# Nanobody edits against a DUF3426 domain-containing protein

Target, a DUF3426 domain-containing protein from unclassified Chloroflexota: MQVFGQRSHHEPDLKYFVLPPYEIPDLIVTGGVVVENRGNAPANNVKIVLEYDDADAIKIHHLQVVSDVEYILRGGGERQSFATLRVRRLEPGKRLVIYYSGPRPIQPRVVVTNYEGAT

Starting nanobody, numbered sequentially along the chain: QVQLQESGGGLVQAGGSLRLSCAASGRTDDIVRMGWFRQAPGTEREFVAAISVDFGTTYYADSVKGRFTISIDKAKNTVYLQMNSLKPEDTAVYYCAAREAESSGKSYDYWGQGTQVTVSS

In silico complex, binder last:
Amino acid sequence: MQVFGQRSHHEPDLKYFVLPPYEIPDLIVTGGVVVENRGNAPANNVKIVLEYDDADAIKIHHLQVVSDVEYILRGGGERQSFATLRVRRLEPGKRLVIYYSGPRPIQPRVVVTNYEGAT
Amino acid sequence: QVQLQESGGGLVQAGGSLRLSCAASGRTDDIVRMGWFRQAPGTEREFVAAISVDFGTTYYADSVKGRFTISIDKAKNTVYLQMNSLKPEDTAVYYCAAREAESSGKSYDYWGQGTQVTVSS
């Protein structure tokens, strides 16, 4: 029987979810975003953009990417309302975990895109 | 490096319309916001409109809300400013600006040369 829902083509399938905030009492609030390729083909030229709702109201004290995948991170520091993360190639089943922390809960907007080639 | 090239300025009668364009070229992958500023003689440069490249969120100065519309064609790295119901006080040099994720506060990293908009009575 053909597996219902199985794709006849190999495709990347980038998904993300936002981790619930975790408060360390009297110290810090942490959060994170997980980005993963749930597809059956590599995702190429992956770009992850995080935007914090109001640069004056939300300051990131720490942004750390934890991954066994090579990446280029720009932004995400103090007084920066955006972070971009670029990954040349994200294999099926691989993921990135982006941690952030600050004095209050942070709820970033997230966009994940990829580009499989031009021409 | 990112280069910004504006076009579409000119002379128009009050009540008229103009559309400005700003094409970005170079290393545009990490541009997160693009926008328009303007400066009339004897005044400080003022914010007009901006758009978040990846989220599509638009921002407008109160003086132009309802009259100006910013949009983006991300495939062409081009931002547009549709200016309707123009008034003499809209007369200024309009500058395109772009910012990267590493920019702080209200900073913009790249600026165009400006295009003159003149609104006559």

All structures and outcomes are computed rather than measured by experiment.

## 1. T57->R/E102->W

Computationally, the binder carrying T57->R/E102->W binds far less favorably than the starting design, which remains the current lead. Originally, binder T57 in CDR2 hydrogen-bonds to target R109, while binder E102 in CDR3 rests against target R74 and makes a backbone hydrogen bond with target Q80. The candidate cannot be placed reliably on the target, and the paired edits cannot be judged separately.

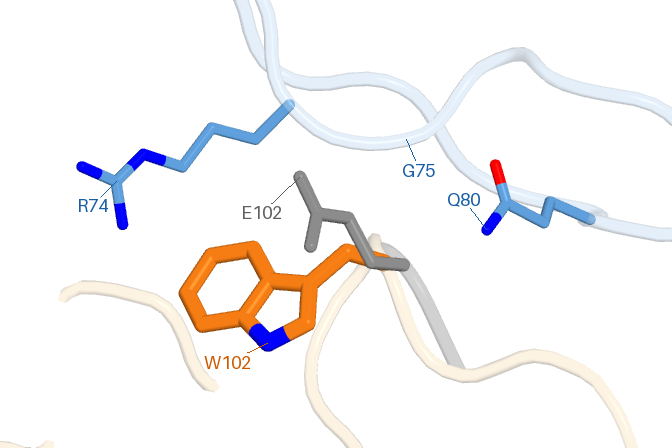
Binder edit E102->W, with the old side chain in gray, the new one in orange and target R74, G75 and Q80 in blue. Here and below, any dashes link polar atoms that lie close in one sampled model; the text goes by what most predictions agree on, which may be fewer bonds.

## 2. S104->P

S104->P is predicted to help binding, and it is carried forward. Binder S104 in CDR3 lies against R79 in a target loop, which the proline only grazes. Elsewhere, binder S52 gains a hydrogen bond to target E51. Because proline restricts the backbone, the benefit may come from the shape of CDR3 rather than from direct contact.

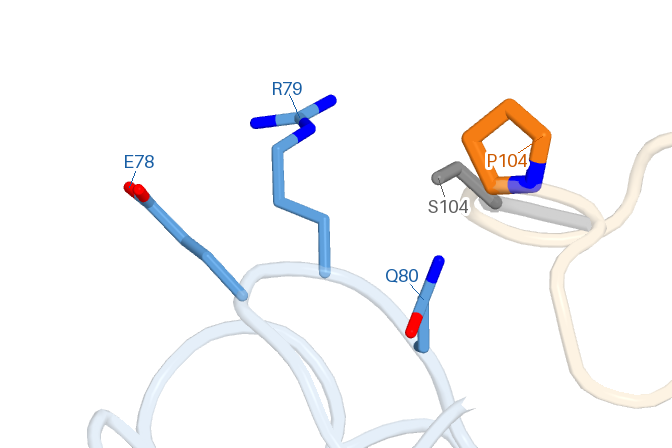
Binder edit S104->P near target E78, R79 and Q80.

## 3. E102->W

E102->W alone yields a binder expected to grip the target much less firmly than the current lead, and it is not kept. The glutamate contacts target R74 and Q80, whereas the tryptophan candidate has no dependable binding arrangement. This edit is therefore damaging by itself in this background, although there are no new contacts to show why.

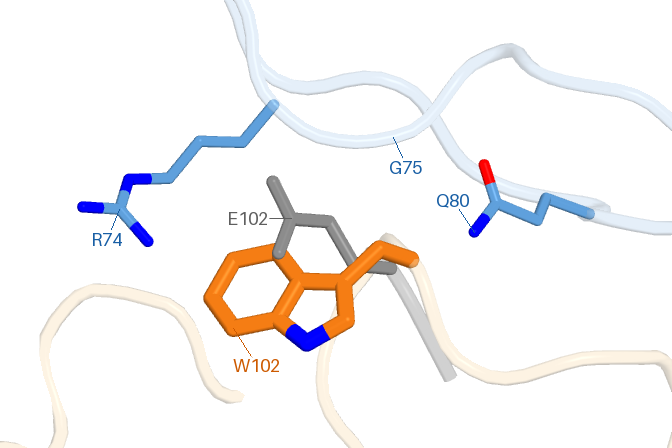
Binder edit E102->W near target R74, G75 and Q80.

## 4. A101->V

The A101->V candidate is assessed next, and its modelled binding is stronger than that of the current lead, which it replaces. Binder A101 in CDR3 touches target F82. Valine keeps that contact and extends to target R74, A83 and T84, suggesting that its branched nonpolar side chain fills space that alanine leaves open. Binder R99 also gains a salt bridge with target D54.

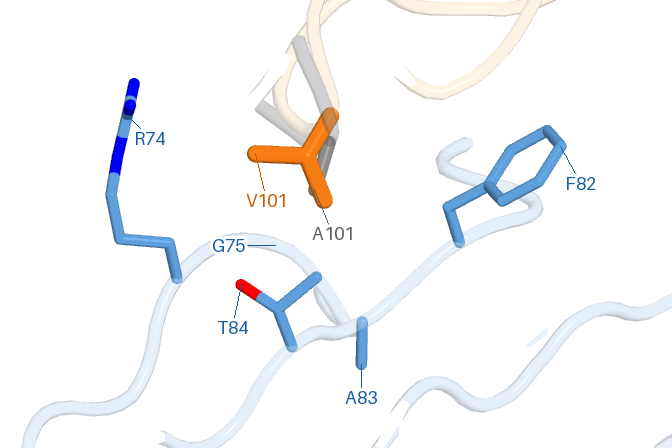
Binder edit A101->V with target R74, G75, F82, A83 and T84.

## 5. E102->W

With E102->W added to the V101 design, the predicted hold on the target is much looser, and the edit is dropped. In the current lead, binder E102 now forms a salt bridge with target R74. Neutral tryptophan loses this, while keeping the packing against R74 and the backbone hydrogen bond with target Q80.

The salt bridges from binder D30 to target R86 and from binder E100 to target R74 also disappear, as does the backbone hydrogen bond from binder D29 to target K47. This wider disturbance may account for the penalty.

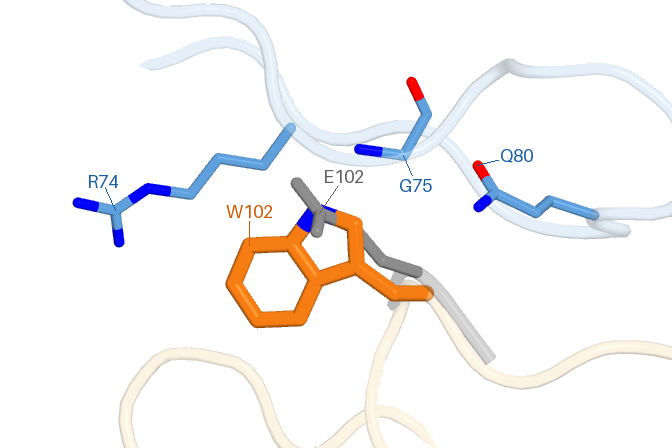
Binder edit E102->W beside target R74, G75 and Q80.

## 6. E102->W/K106->R

After E102->W/K106->R, predicted binding is reduced, and the current lead stands. Tryptophan again forfeits the salt bridge with target R74, and the same bonds from binder D29, D30 and E100 are lost. Binder R106 in CDR3 settles against target D54, which lysine scarcely reaches, and binder V101 picks up target G75. These additions apparently do not offset the losses.

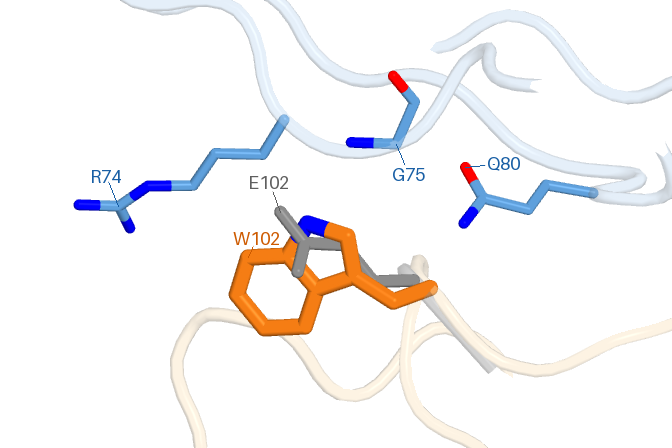
The E102->W edit of the pair, with target R74, G75 and Q80.

## 7. K106->R

Computationally, the binder carrying K106->R alone binds comparably to the current lead, and the edit is not retained. Arginine again makes fuller contact with target D54, but no salt bridge appears despite their opposite charges. Closer packing at this target loop seems to add little.

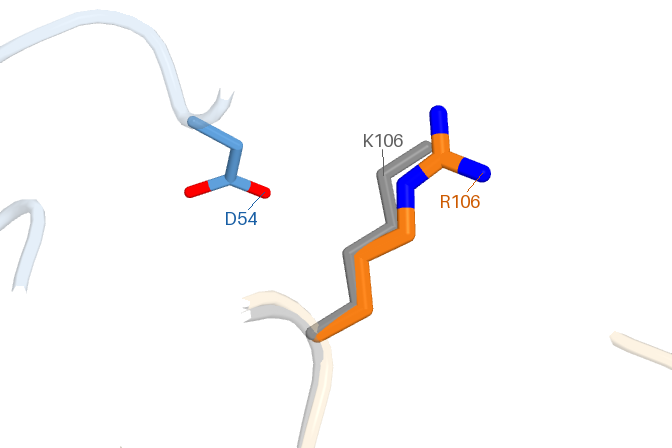
Binder edit K106->R beside target D54.

## 8. D30->L/D54->G

D30->L/D54->G is predicted to hurt binding severely, so neither edit is kept. Binder D30 in CDR1 forms salt bridges with target R74 and R86. Binder D54 in CDR2 pairs with target K47 and lies against target V49. With leucine and glycine in their place, no credible complex emerges. Removing acids from a basic surface is a plausible cause, but the share of each edit is unknown.

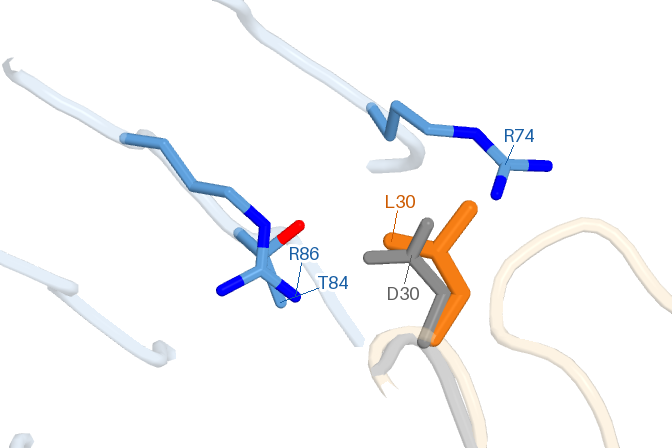
Binder edit D30->L, overlaid on the earlier design's pose, with target R74, T84 and R86.

## 9. V101->I

V101->I yields a binder expected to grip far less firmly than the current lead, and valine stays. Isoleucine touches target R74, F82, A83 and T84 just as valine does, so the contacts do not explain the result. Since valine also outperforms alanine, one inference is that this site accepts only a narrow range of sizes.

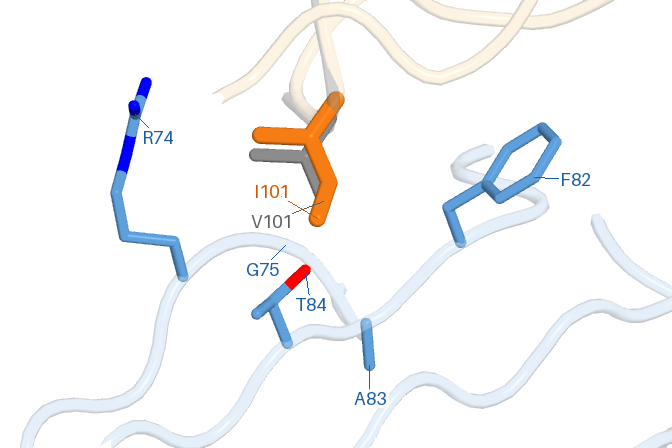
Binder edit V101->I with target R74, G75, F82, A83 and T84.

## 10. P104->T

For the P104->T candidate, modelled binding is on par with that of the current lead, which keeps its proline. Threonine restores the closer contact with target R79 that serine makes, without an advantage. Proline is thus not uniquely suitable, and threonine's branched side chain may similarly limit the motion of CDR3.

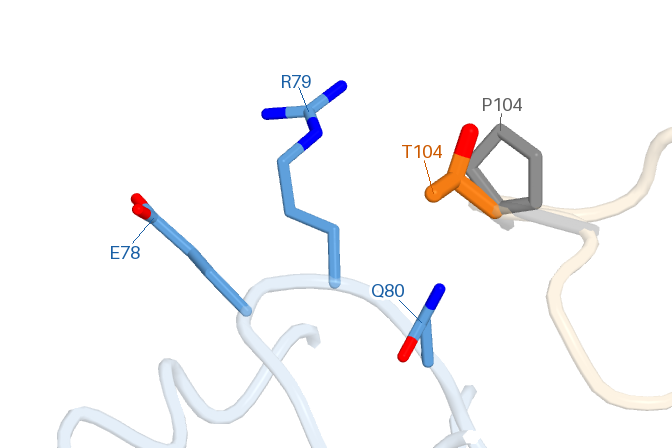
Binder edit P104->T near target E78, R79 and Q80.

## 11. F55->V/Y59->R

With F55->V/Y59->R, the predicted hold on the target is tighter, and both CDR2 edits enter the current lead. Binder F55 spreads over target V49, E51, R109, V110 and V111, whereas the smaller valine meets only R109 and V111. Binder Y59 brushes target E51 and R109, and its replacement just reaches target D54.

Binder S52 now packs against target F82 and binder T57 hydrogen-bonds to target E51, while binder R33 loses a salt bridge with target D54. CDR2 may be seating itself better on the target's strands, though neither edit can be credited alone.

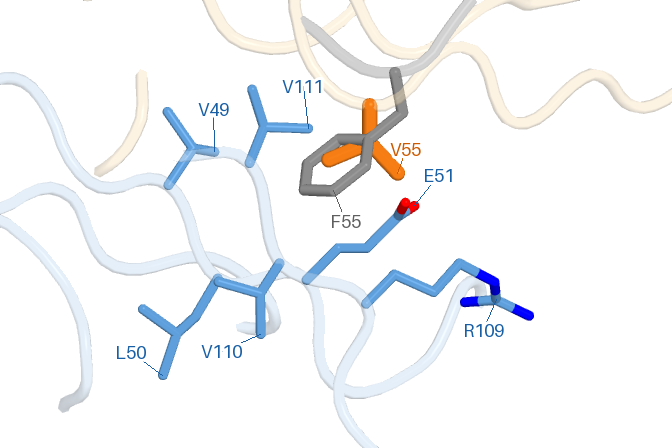
Binder edit F55->V with target V49, E51, R109, V110 and V111.

## 12. D30->P

After D30->P, predicted binding is greatly reduced, and the edit is discarded. The aspartate lies against target R74 and bridges to target R74 and R86, while the proline candidate's position on the target is uncertain. Loss of charge would fit both this result and the earlier candidate containing D30->L, although proline may also distort CDR1.

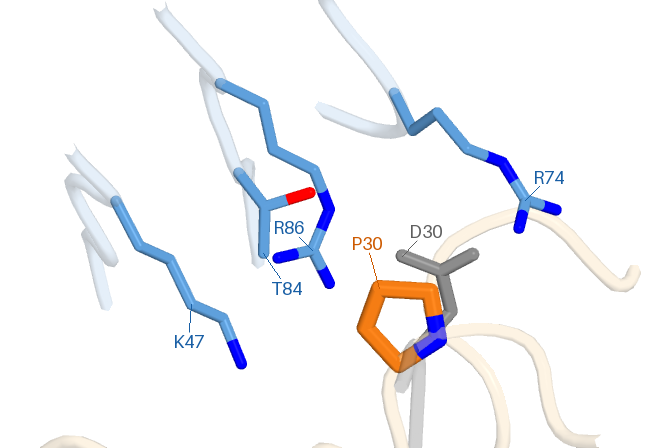
Binder edit D30->P, overlaid on the earlier design's pose, with target K47, R74, T84 and R86.

## 13. V55->Q

Computationally, the binder carrying V55->Q binds far less favorably than the current lead, which is retained. Valine sits against target R109 and V111, but glutamine gives no trustworthy model of the complex. Phenylalanine and valine both support a defined interface, suggesting that this patch prefers a nonpolar group to a flexible polar amide.

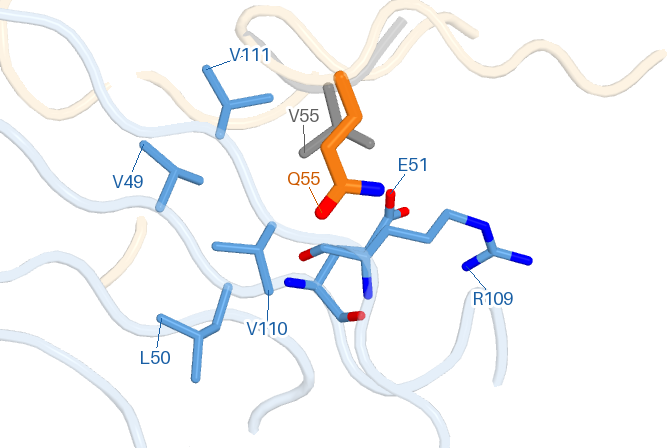
Binder edit V55->Q, overlaid on the earlier design's pose, with target V49, E51, R109 and V111.

## 14. T57->R

T57->R is predicted to leave binding essentially unchanged, and it is not adopted. Threonine's hydrogen bond to target E51 becomes a salt bridge, but the new arginine also lies against the positively charged target R109. Attraction and repulsion may roughly cancel.

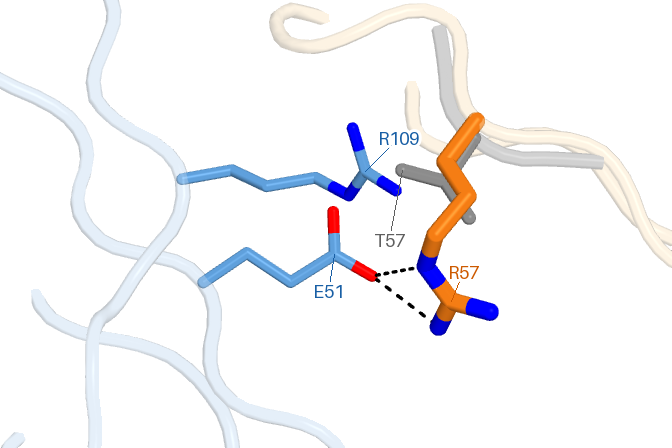
Binder edit T57->R with target E51 and R109.

## 15. E102->W

E102->W, now in the V55/R59 background, yields a binder expected to grip about as firmly as the current lead, which keeps E102. Tryptophan again preserves the packing against target R74 and the backbone hydrogen bond with target Q80, while giving up the salt bridge. This time no contacts are lost elsewhere. The earlier penalties may therefore reflect how the surrounding interface accommodates tryptophan more than the missing charge itself.

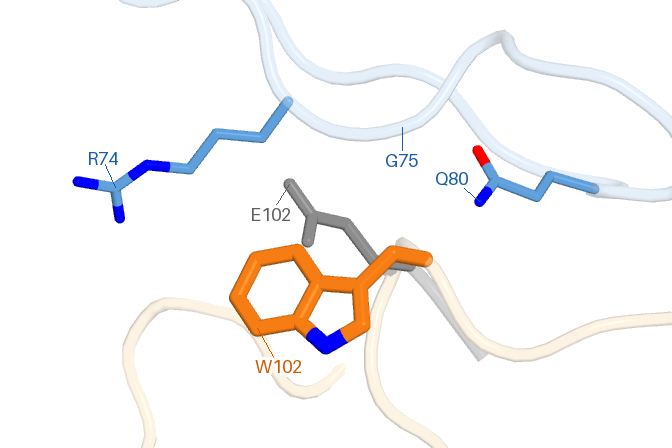
Binder edit E102->W alongside target R74, G75 and Q80.

## 16. V32->N

For the V32->N candidate, modelled binding is much weaker than that of the current lead, and the edit is rejected. Both side chains at this CDR1 position touch target F82, and binder R33 even regains its salt bridge with target D54, so the contacts offer no clear explanation. Holding a polar amide against the aromatic ring may carry a desolvation cost that valine avoids.

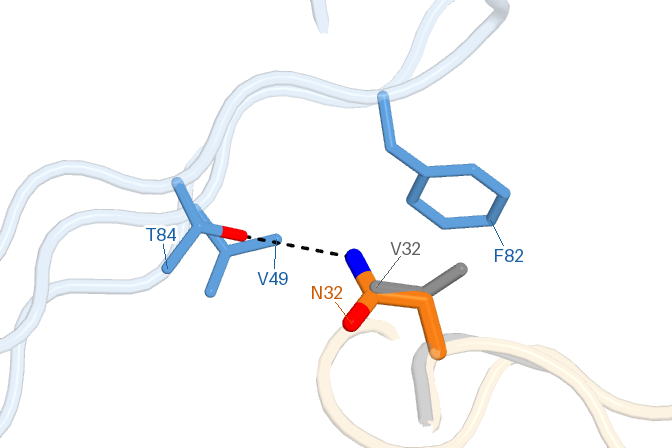
Binder edit V32->N with target V49, F82 and T84.

## 17. P104->H

With P104->H, the predicted hold on the target is neither tighter nor looser, and proline remains. Histidine rests against target R79 and Q80, where proline only skims R79. As with threonine, more contact with this target loop brings no evident benefit.

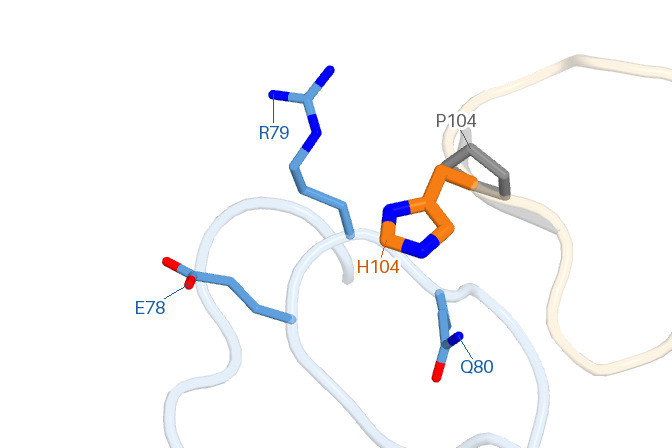
Binder edit P104->H near target E78, R79 and Q80.

## 18. E100->V

After E100->V, predicted binding is reduced, and the current lead stands. Binder E100 in CDR3 forms a salt bridge with target R74, whereas valine finds no consistent partner. Binder D30 also loses its packing against target R74 and its salt bridge with target R86. The glutamate may therefore help organize a charged network shared by CDR1 and CDR3.

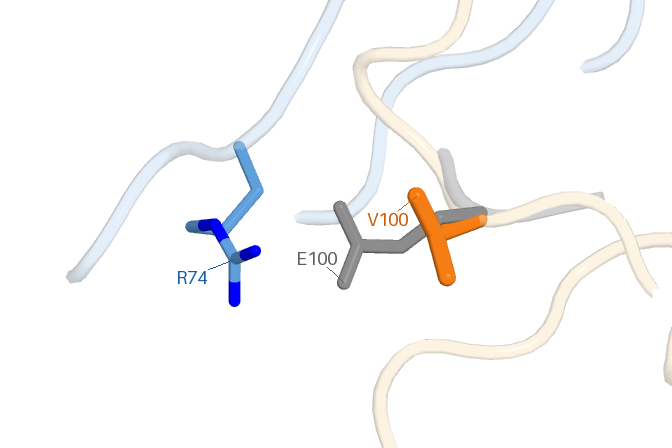
Binder edit E100->V beside target R74.

## Final design and the target's preferences

The best design overall is candidate 11, which carries F55->V/Y59->R/A101->V/S104->P. It is predicted to bind far better than the starting nanobody, and its interface is modelled with confidence.

Final sequence: QVQLQESGGGLVQAGGSLRLSCAASGRTDDIVRMGWFRQAPGTEREFVAAISVDVGTTRYADSVKGRFTISIDKAKNTVYLQMNSLKPEDTAVYYCAAREVESPGKSYDYWGQGTQVTVSS

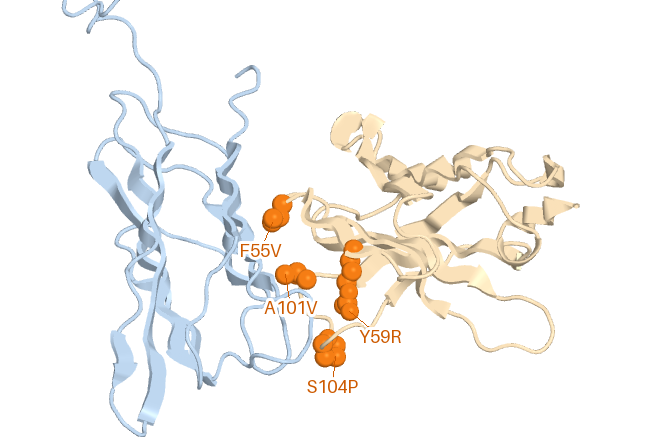
The whole final complex, with the target in pale blue, the binder in pale orange and side chains that differ from the start as orange spheres.

The predictions favor acidic side chains facing the target's basic residues. Binder D30 pairs with target R74 and R86, binder E100 and E102 with target R74, and binder D54 with target K47. Single edits support keeping binder D30 and E100, whereas binder D54 is never changed alone. Glutamate is the safer choice at binder position 102, where tryptophan is at best neutral.

They also favor compact nonpolar side chains against the target's strands: binder V32 on target F82, binder V101 on target R74, F82 and A83, and binder V55 on target R109 and V111. The gain with V55 is seen only together with binder R59. Target E51 takes a salt bridge from binder R33 and hydrogen bonds from binder S52 and T57, while binder G105 pairs backbone to backbone with target R79. At binder position 104, proline is preferred to serine, and threonine and histidine do about as well as proline.

The predictions argue against polar amides at binder positions 32 and 55, enlarging V101 to isoleucine, and removing the acids at 30 and 100. They give no reason to add contact for its own sake, since arginine at binder position 57 or 106 touches the target more without improving expected binding.